# Fitting a minibinder to an ACT domain

A surface that mixes hydrophobic and charged side chains poses a double problem: a binder must cover the nonpolar groups without stripping water from charges it cannot pair. Here that surface belongs to an ACT domain protein from Bacillota, and the binder has 83 residues.

Target sequence: MFIKQISIFLENTRGSLRALTELLGRNGVDLLAVSIADTQSFGILRCVVRGPEVGRAVQLLKEAGHSTRVNDVLCVAVEDRPAGLADVLAILDDNDIFIDYTYSFVRGRDKQALIILKLSDPSRALELFEKSGVGVLSQSEVDAL

Starting binder: GRPFTDANMDVVWDAIERLEALAAELAYADVDNDGIERTVEPRADLDIIWEIDHRKQRLTARFFHPGERRPGLVIVATWKKRR

A model of the two together, with the target as the first chain:
Amino acid sequence: MFIKQISIFLENTRGSLRALTELLGRNGVDLLAVSIADTQSFGILRCVVRGPEVGRAVQLLKEAGHSTRVNDVLCVAVEDRPAGLADVLAILDDNDIFIDYTYSFVRGRDKQALIILKLSDPSRALELFEKSGVGVLSQSEVDAL
Amino acid sequence: GRPFTDANMDVVWDAIERLEALAAELAYADVDNDGIERTVEPRADLDIIWEIDHRKQRLTARFFHPGERRPGLVIVATWKKRR
């Protein structure tokens, strides 16, 4: 089960996180997860909002002059303990599934960390996680956070 | 520089995704290579010059408006070999 992520192209990353969180926050869009990847010439801000807010968030960003793309990603629940993430990573590594990028939600739930994974073979990863008992959140479960 | 249209940005987004996926794949690869690979990918209103520098572990995509000698945008990713 995949969730929606918004990727935002940034020509200049200075102050961009603050500016974007202010824009979305003023308009009632809660940021559940955020990550910024920076290079010398540009950056990419990635965020998760509740599913019903995706279209509105994209429109707000477009009106503010930003190019965006909506991506499908996995949200996995890992036990909030030292080896929790390692167990998930071992499944991926043992099956030659590469992580394009990963970041975490601002808050977890019920002694679990919630991790975003963009993977080379997401459908295969989903099957493996389900077989292994790794919790994968649906969009409706993310929306309830 | 010449501004990027929405169609240009679709090409840029596709390239970003391909570059990140390739960097992730190369981080897992057990390949002994120190060469530089270059590929030209013409798209509608935007040309991409790809470069894989195995020695520096760096991927570069340079985007050119037709007829221009300088890129309008450069995107770079690096990888670090996993164990």

The binder's first helix sets M9, W13 and I16 against target F9, while its acidic side chains pair with target R46 and R69. Its fourth strand lies beside target S41 and F42.

All structures and outcomes here come from computation, not measurement. In each round a script makes swaps in the parent sequence, the best design so far, and only an improved variant replaces that parent.

## Round 1: E20M/Y28L/V76Y

E20M/Y28L/V76Y sends predicted binding sharply downward. In helix 1, M20 trades a salt bridge with target R46 for packing around target F42 and I44, and L28 loses target F98. Y76, in strand 4, makes backbone hydrogen bonds to target T39 and S41. The binder shifts, and its M9 loses contact, so the new interactions apparently fail to repay those surrendered.

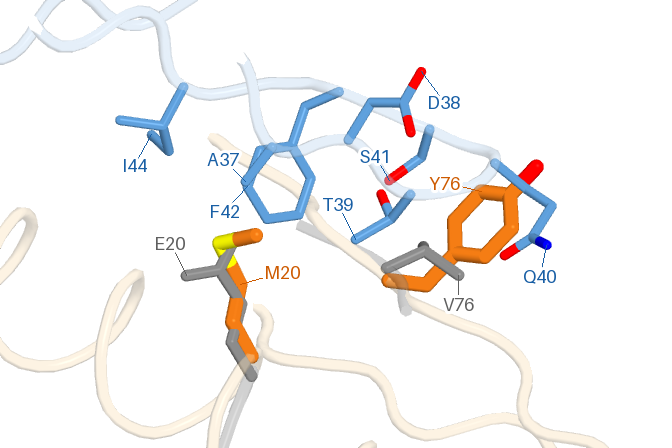
E20M and V76Y near target T39, S41, F42 and I44, with the old binder laid onto the new pose (old side chains gray, new orange, target residues blue). Dashes in these pictures mark polar contacts in a single prediction; only those that persist from model to model count as bonds in the text.

## Round 2: E20Q/E25D

For E20Q/E25D, modelled affinity shows a large decline from the parent sequence. Binder Q20 hydrogen-bonds to target R46 but gives up the salt bridge and contact with target Y101. Binder D25 still meets target F98. The lost charge pair is a plausible cause, although the swaps are not separated.

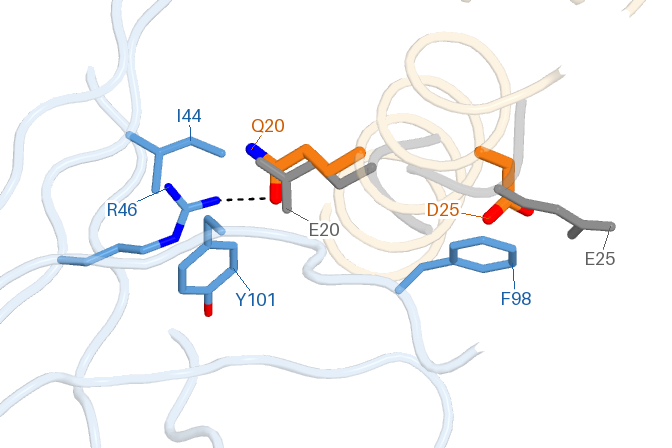
E20Q and E25D with target R46, F98 and Y101.

## Round 3: D14K/E17Q/E25D

Checked in silico, D14K/E17Q/E25D looks like a major downgrade. In the parent helix, D14 and E17 pair with target R69, and E25 lies against target F98. The variant cannot be placed reliably, but reversing one charge and removing another beside an arginine is likely costly.

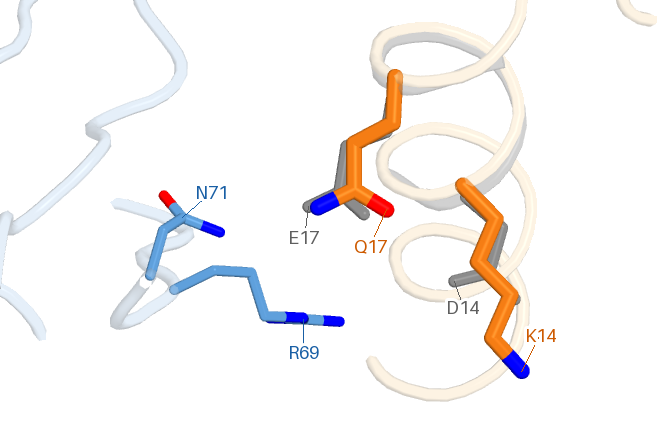
E17Q and D14K with target R69 and N71.

## Round 4: M9I/Y28V

M9I/Y28V counts as a heavy loss for predicted binding. Toward opposite ends of helix 1, M9 originally rests on target F9 and S67, and Y28 on target F98. No dependable binding mode emerges. Both replacements are beta-branched, which may compromise their reach or their fit in a helix.

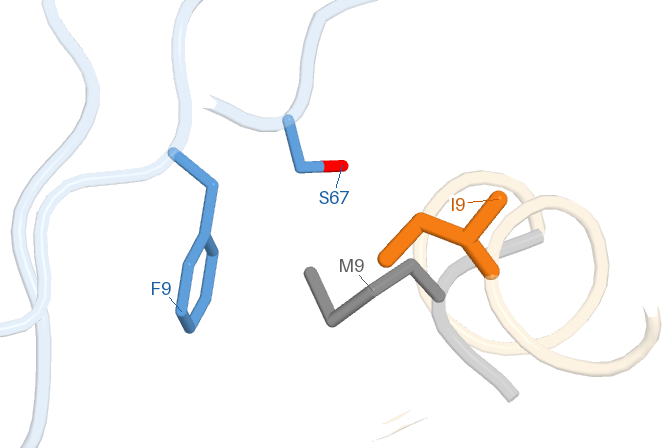
M9I with target F9 and S67.

## Round 5: G1R/E25R/V31D/G72S

G1R/E25R/V31D/G72S leaves predicted binding about level, and the parent stays. Binder positions 1, 31 and 72 make no lasting target contact before or after. Binder R25 lies against target F98 as glutamate did, suggesting that this contact uses the methylene groups both side chains share.

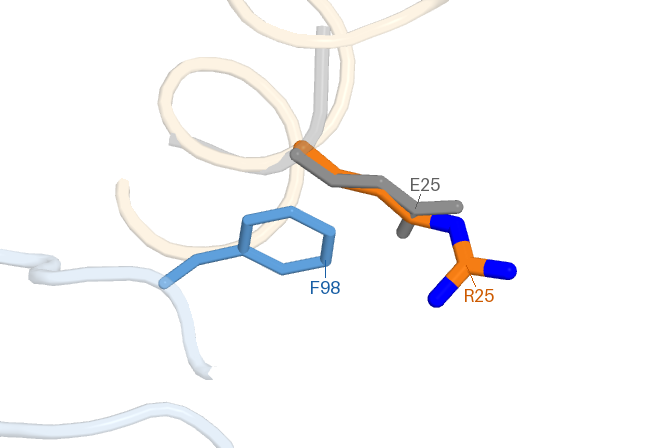
E25R with target F98.

## Round 6: V12A/E25R

With V12A/E25R, computed affinity falls far below the parent's, and the binder's placement becomes uncertain. E25R, beside target F98, is tolerated in round 5, so suspicion falls on V12A. Binder V12 only grazes target F9, but its bulk may support neighbouring side chains or the fold.

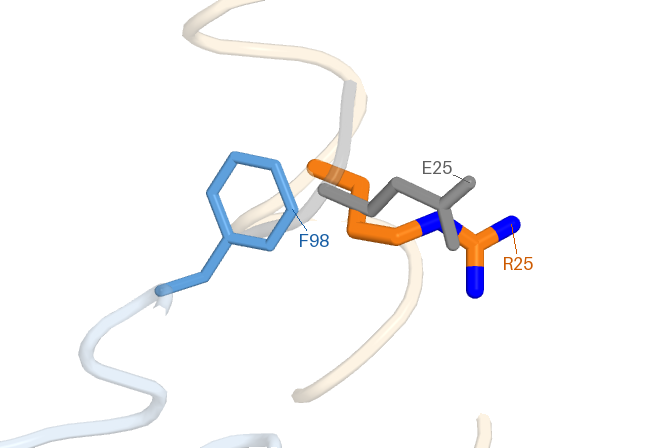
E25R beside target F98.

## Round 7: D10K/I16Y/E17F/L73Y

In the model, D10K/I16Y/E17F/L73Y looks like a downgrade. Binder Y16 gains a hydrogen bond to target R46 but leaves target F9, while binder Y73 adds one to target E11. Binder K10 and F17 cannot form salt bridges with target R69, and the unchanged D14 loses its bridge too. Dismantling this acidic cluster probably outweighs the gains.

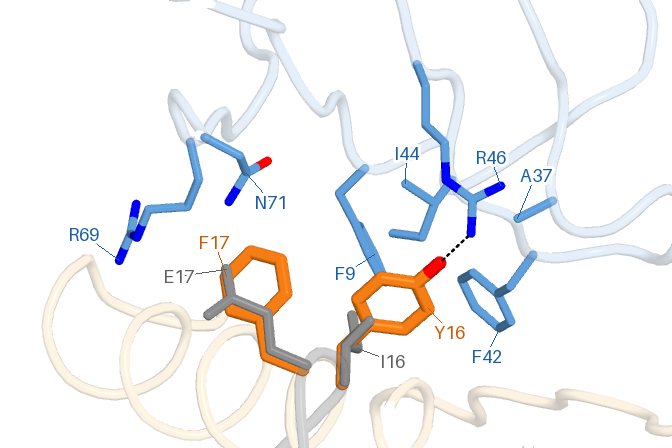
I16Y and E17F with target F9, I44, R46, R69 and N71.

## Round 8: Y28H/D45G/K80V

Y28H/D45G/K80V rates as roughly neutral for predicted binding and is not kept. Binder H28 preserves the contact with target F98, and loop positions 45 and 80 remain unengaged. Binder D10 loses its salt bridge to target R69, hinting that this particular pairing is dispensable.

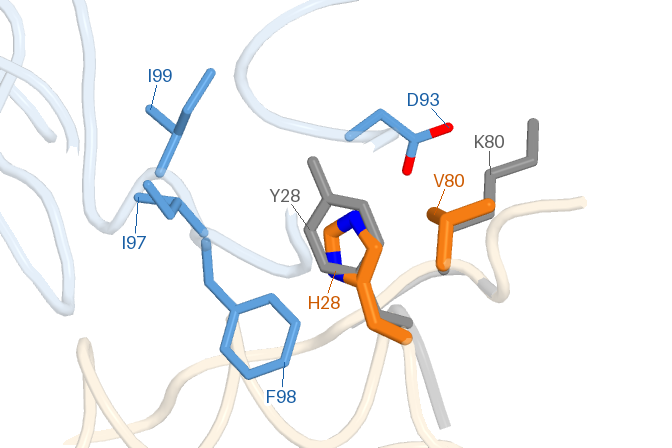
Y28H and K80V with target D93, I97, F98 and I99.

## Round 9: R69P/R82L

The binder swaps R69P/R82L move predicted binding in no clear direction. Neither loop position holds the target before or after. Binder R83 gains a salt bridge to target D93, perhaps too exposed to water to add much, and the parent stands.

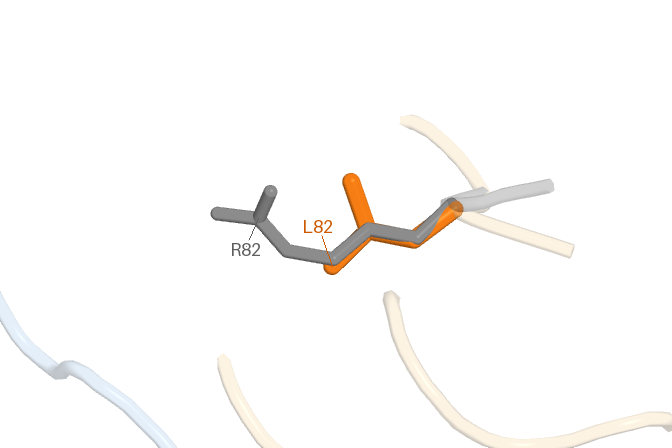
R82L, with no target residue near enough to draw.

## Round 10: A21N/A24G/I75F/V76A

For A21N/A24G/I75F/V76A, expected affinity declines from the parent's. Binder F75 extends the strand's contact from target F42 to T39 and I44, while binder positions 21, 24 and 76 remain marginal. However, binder I16 loses target F9, and W13 no longer nestles against target S67. Those losses may be responsible, as may glycine's tendency to loosen a helix.

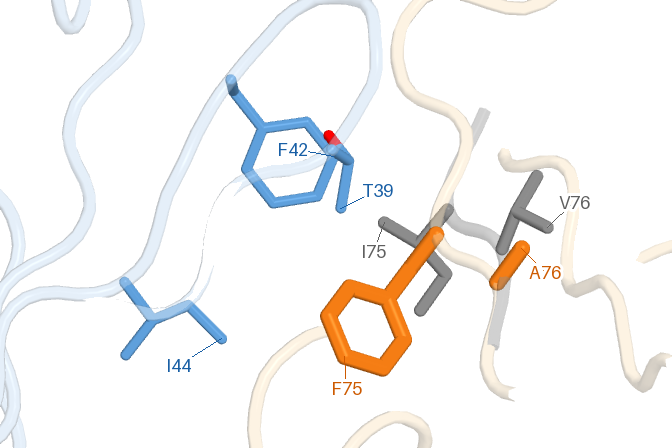
I75F and V76A with target T39, F42 and I44.

## Round 11: I16Y/E25I/L73F/V74S

Tested computationally, I16Y/E25I/L73F/V74S appears to be a severe downgrade. In the parent, I16 and L73 meet target F9, E25 meets target F98, and the V74 backbone bonds to target S41. The new contacts cannot be trusted. I16Y also features in round 7, so tyrosine may be too bulky or polar for this hydrophobic spot.

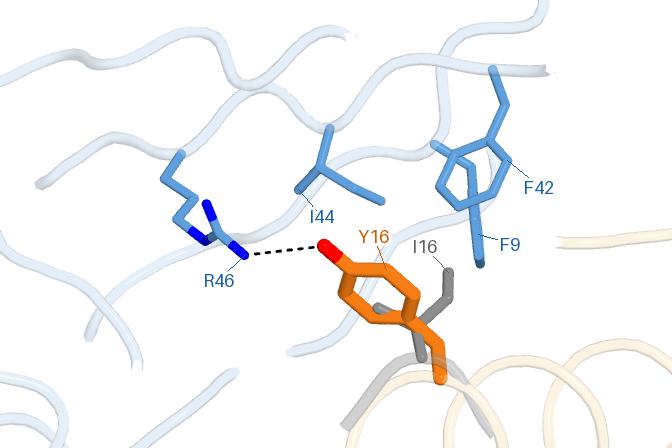
I16Y with target F9, F42, I44 and R46.

## Round 12: H54Y/T78P

H54Y/T78P is a winner for predicted binding, and the variant becomes the parent sequence. Neither binder position 54, in a loop, nor 78, in strand 4, engages the target consistently before or after. The contacts do not explain the gain; an effect on the binder's own conformation is possible.

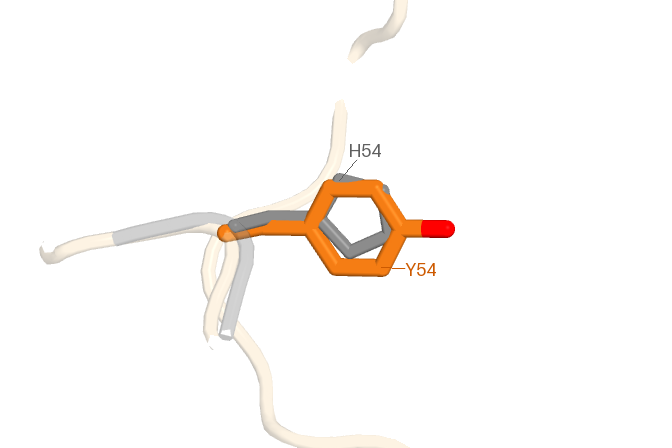
H54Y, with no target residue near enough to draw.

## Round 13: M9I/D10L/Y28E

M9I/D10L/Y28E drives predicted binding steeply down from the new parent, leaving no credible docking arrangement. The swaps alter the helix residues facing target F9, R69 and F98, respectively. Leucine cannot keep the salt bridge, and M9I recurs from round 4, but the blame cannot be assigned to one swap.

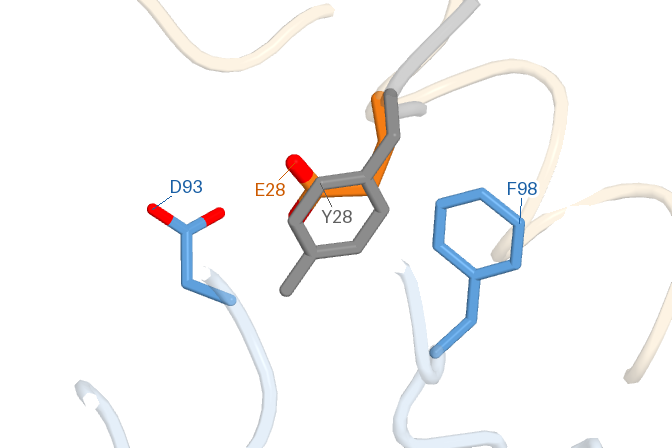
Y28E with target D93 and F98.

## Round 14: M9Q/D14E/I16M

With M9Q/D14E/I16M, modelled affinity drops far below the parent's, and the complex is poorly defined. Binder E14 retains the charge that paired with target R69, and M16 remains hydrophobic, though both change shape. Binder Q9 brings a polar amide where methionine covered target F9, plausibly a poor exchange.

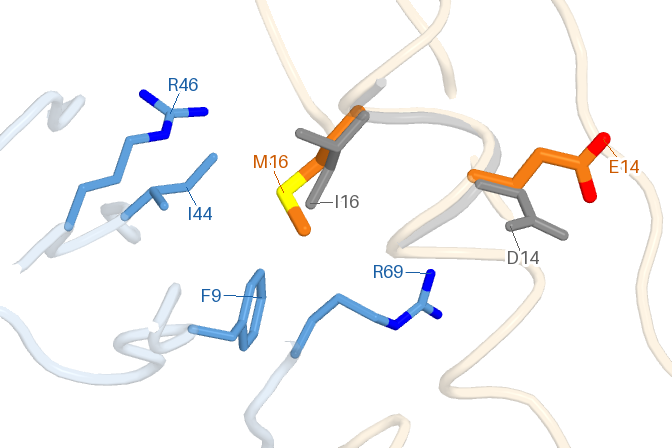
I16M and D14E with target F9, I44, R46 and R69.

## Round 15: M9D/E20M/A24F/I75V

In silico, M9D/E20M/A24F/I75V looks like a large downgrade, with no reliable geometry. Judging from the parent, binder D9 puts charge beside target F9, and M20 removes the partner of target R46. Binder F24 adds bulk where alanine skimmed target F98 to D100, while V75 shortens the side chain facing target F42. Any of these could contribute.

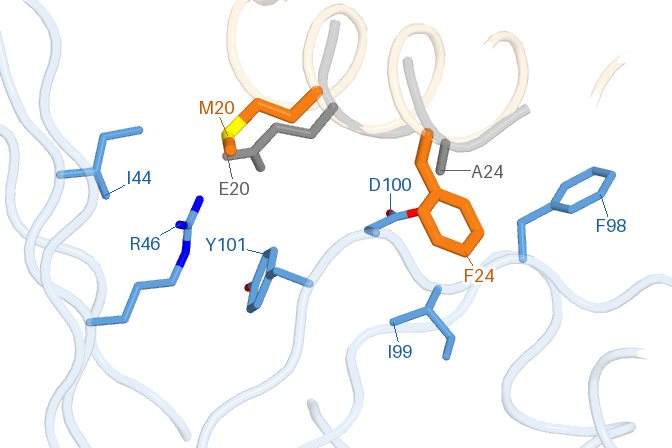
E20M and A24F near target R46, F98, D100 and Y101, with the variant laid onto the earlier design's pose.

## Round 16: M9F/V12Y/W13K

M9F/V12Y/W13K loses heavily on predicted binding, and its position on the target is unresolved. The parent's W13 spreads across target S7 to F9, I44 and S67 to R69, hydrogen-bonding to S67. Lysine lacks that broad ring and would bring positive charge near target R69. The new aromatics at binder positions 9 and 12 may also crowd target F9.

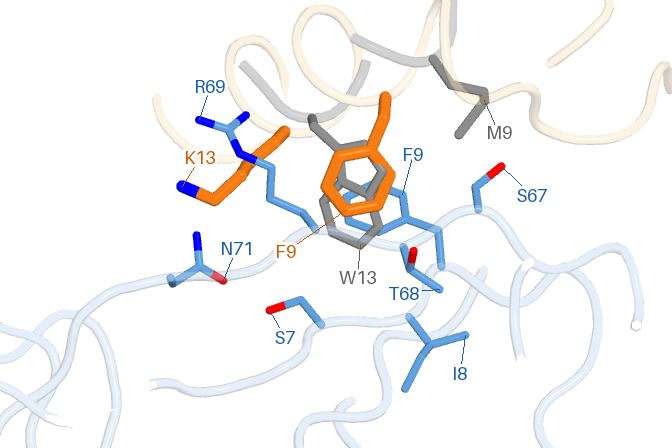
W13K and M9F with target S7, F9, S67 and R69.

## Round 17: D10E/Y28N/A77I

D10E/Y28N/A77I moves predicted binding upward, and all three swaps carry forward. Binder E10 keeps the salt bridge to target R69, N28 still meets target F98, and I77 stays off the interface. Elsewhere, binder I75 gains contact with target F9. Closer strand packing or glutamate's longer reach could help, but neither is isolated.

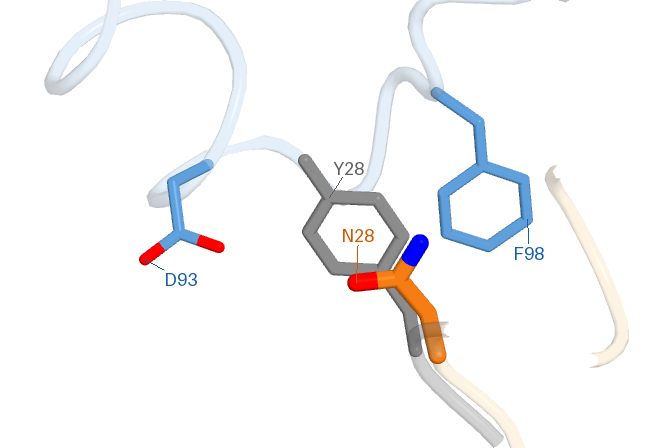
Y28N with target D93 and F98.

## Round 18: R18A/E25R/P42R/F63L

For R18A/E25R/P42R/F63L, computed affinity improves on the parent sequence, which the variant replaces. Of the swapped binder positions, only 25 contacts the target, at F98 as before. Binder V12 now settles against target F9 and L73 against target F42, while I75 leaves target F9 and W13 loses packing with target S67. Since E25R brings no evident gain in round 5, the other swaps may help indirectly through the fold.

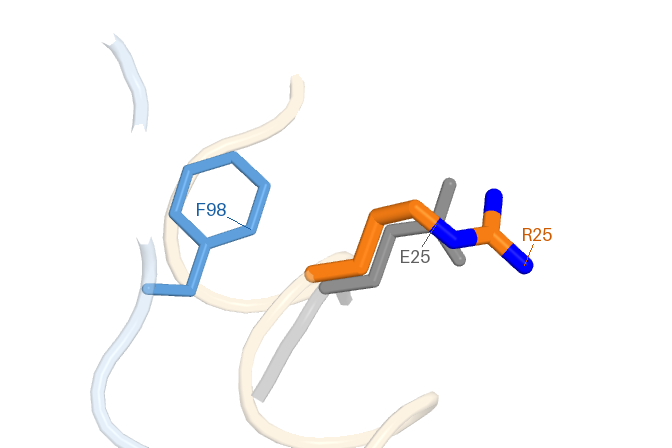
E25R next to target F98.

## Round 19: E10D/A21R

Checked by computation, E10D/A21R looks like a downgrade and is not kept. Binder D10 still pairs with target R69. Binder R21 forms a salt bridge with target D100, which alanine only brushed, and touches target S120, but it also approaches target K118. Repulsion there may cancel the benefit, or the shorter acid at binder position 10 may fit less well.

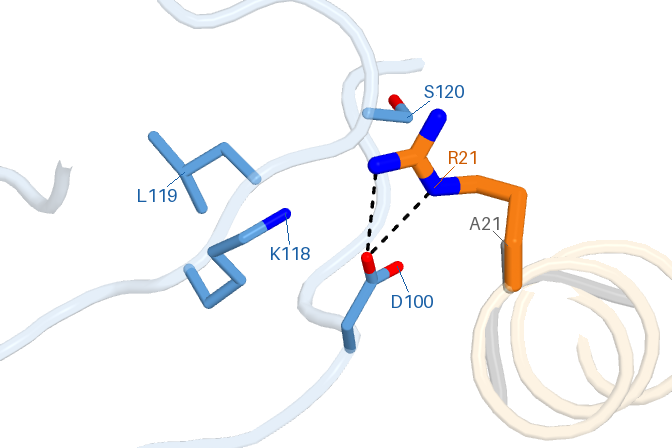
A21R with target D100, K118 and S120.

## The resulting design

The best design is that of round 18, combining D10E/R18A/E25R/Y28N/P42R/H54Y/F63L/A77I/T78P. Its predicted binding is far better than the start's, and its interface is modelled with confidence.

Final binder: GRPFTDANMEVVWDAIEALEALAARLANADVDNDGIERTVERRADLDIIWEIDYRKQRLTARLFHPGERRPGLVIVIPWKKRR

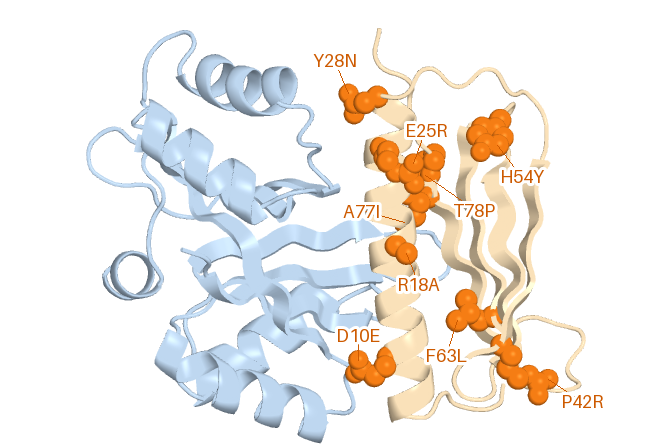
The whole final complex, with the target pale blue, the binder pale orange and side chains that differ from the start as orange spheres.

## What this target wants from a binder

The predictions favor a hydrophobic centre flanked by acids. In the binder's helix, M9, V12, W13 and I16 cover the patch around target F9 and I44, with tryptophan supplying both a broad ring and a hydrogen bond. The aliphatic strand residues L73 and I75 extend that cover to target F42. Binder E10, D14 and E17 pair with target R69, and binder E20 with target R46.

At the rim, binder R82 pairs with target D93 but appears replaceable. Beside target F98, binder position 25 accepts glutamate or arginine, and position 28 accepts tyrosine, histidine or asparagine.

The predictions disfavor variants that remove the acids at binder positions 14, 17 or 20, or replace M9, V12, W13 or I16, although these lessons all come from combined swaps. An added salt bridge near a like charge also deserves caution. The favored designs preserve the central chemistry and vary its edges and the supporting scaffold.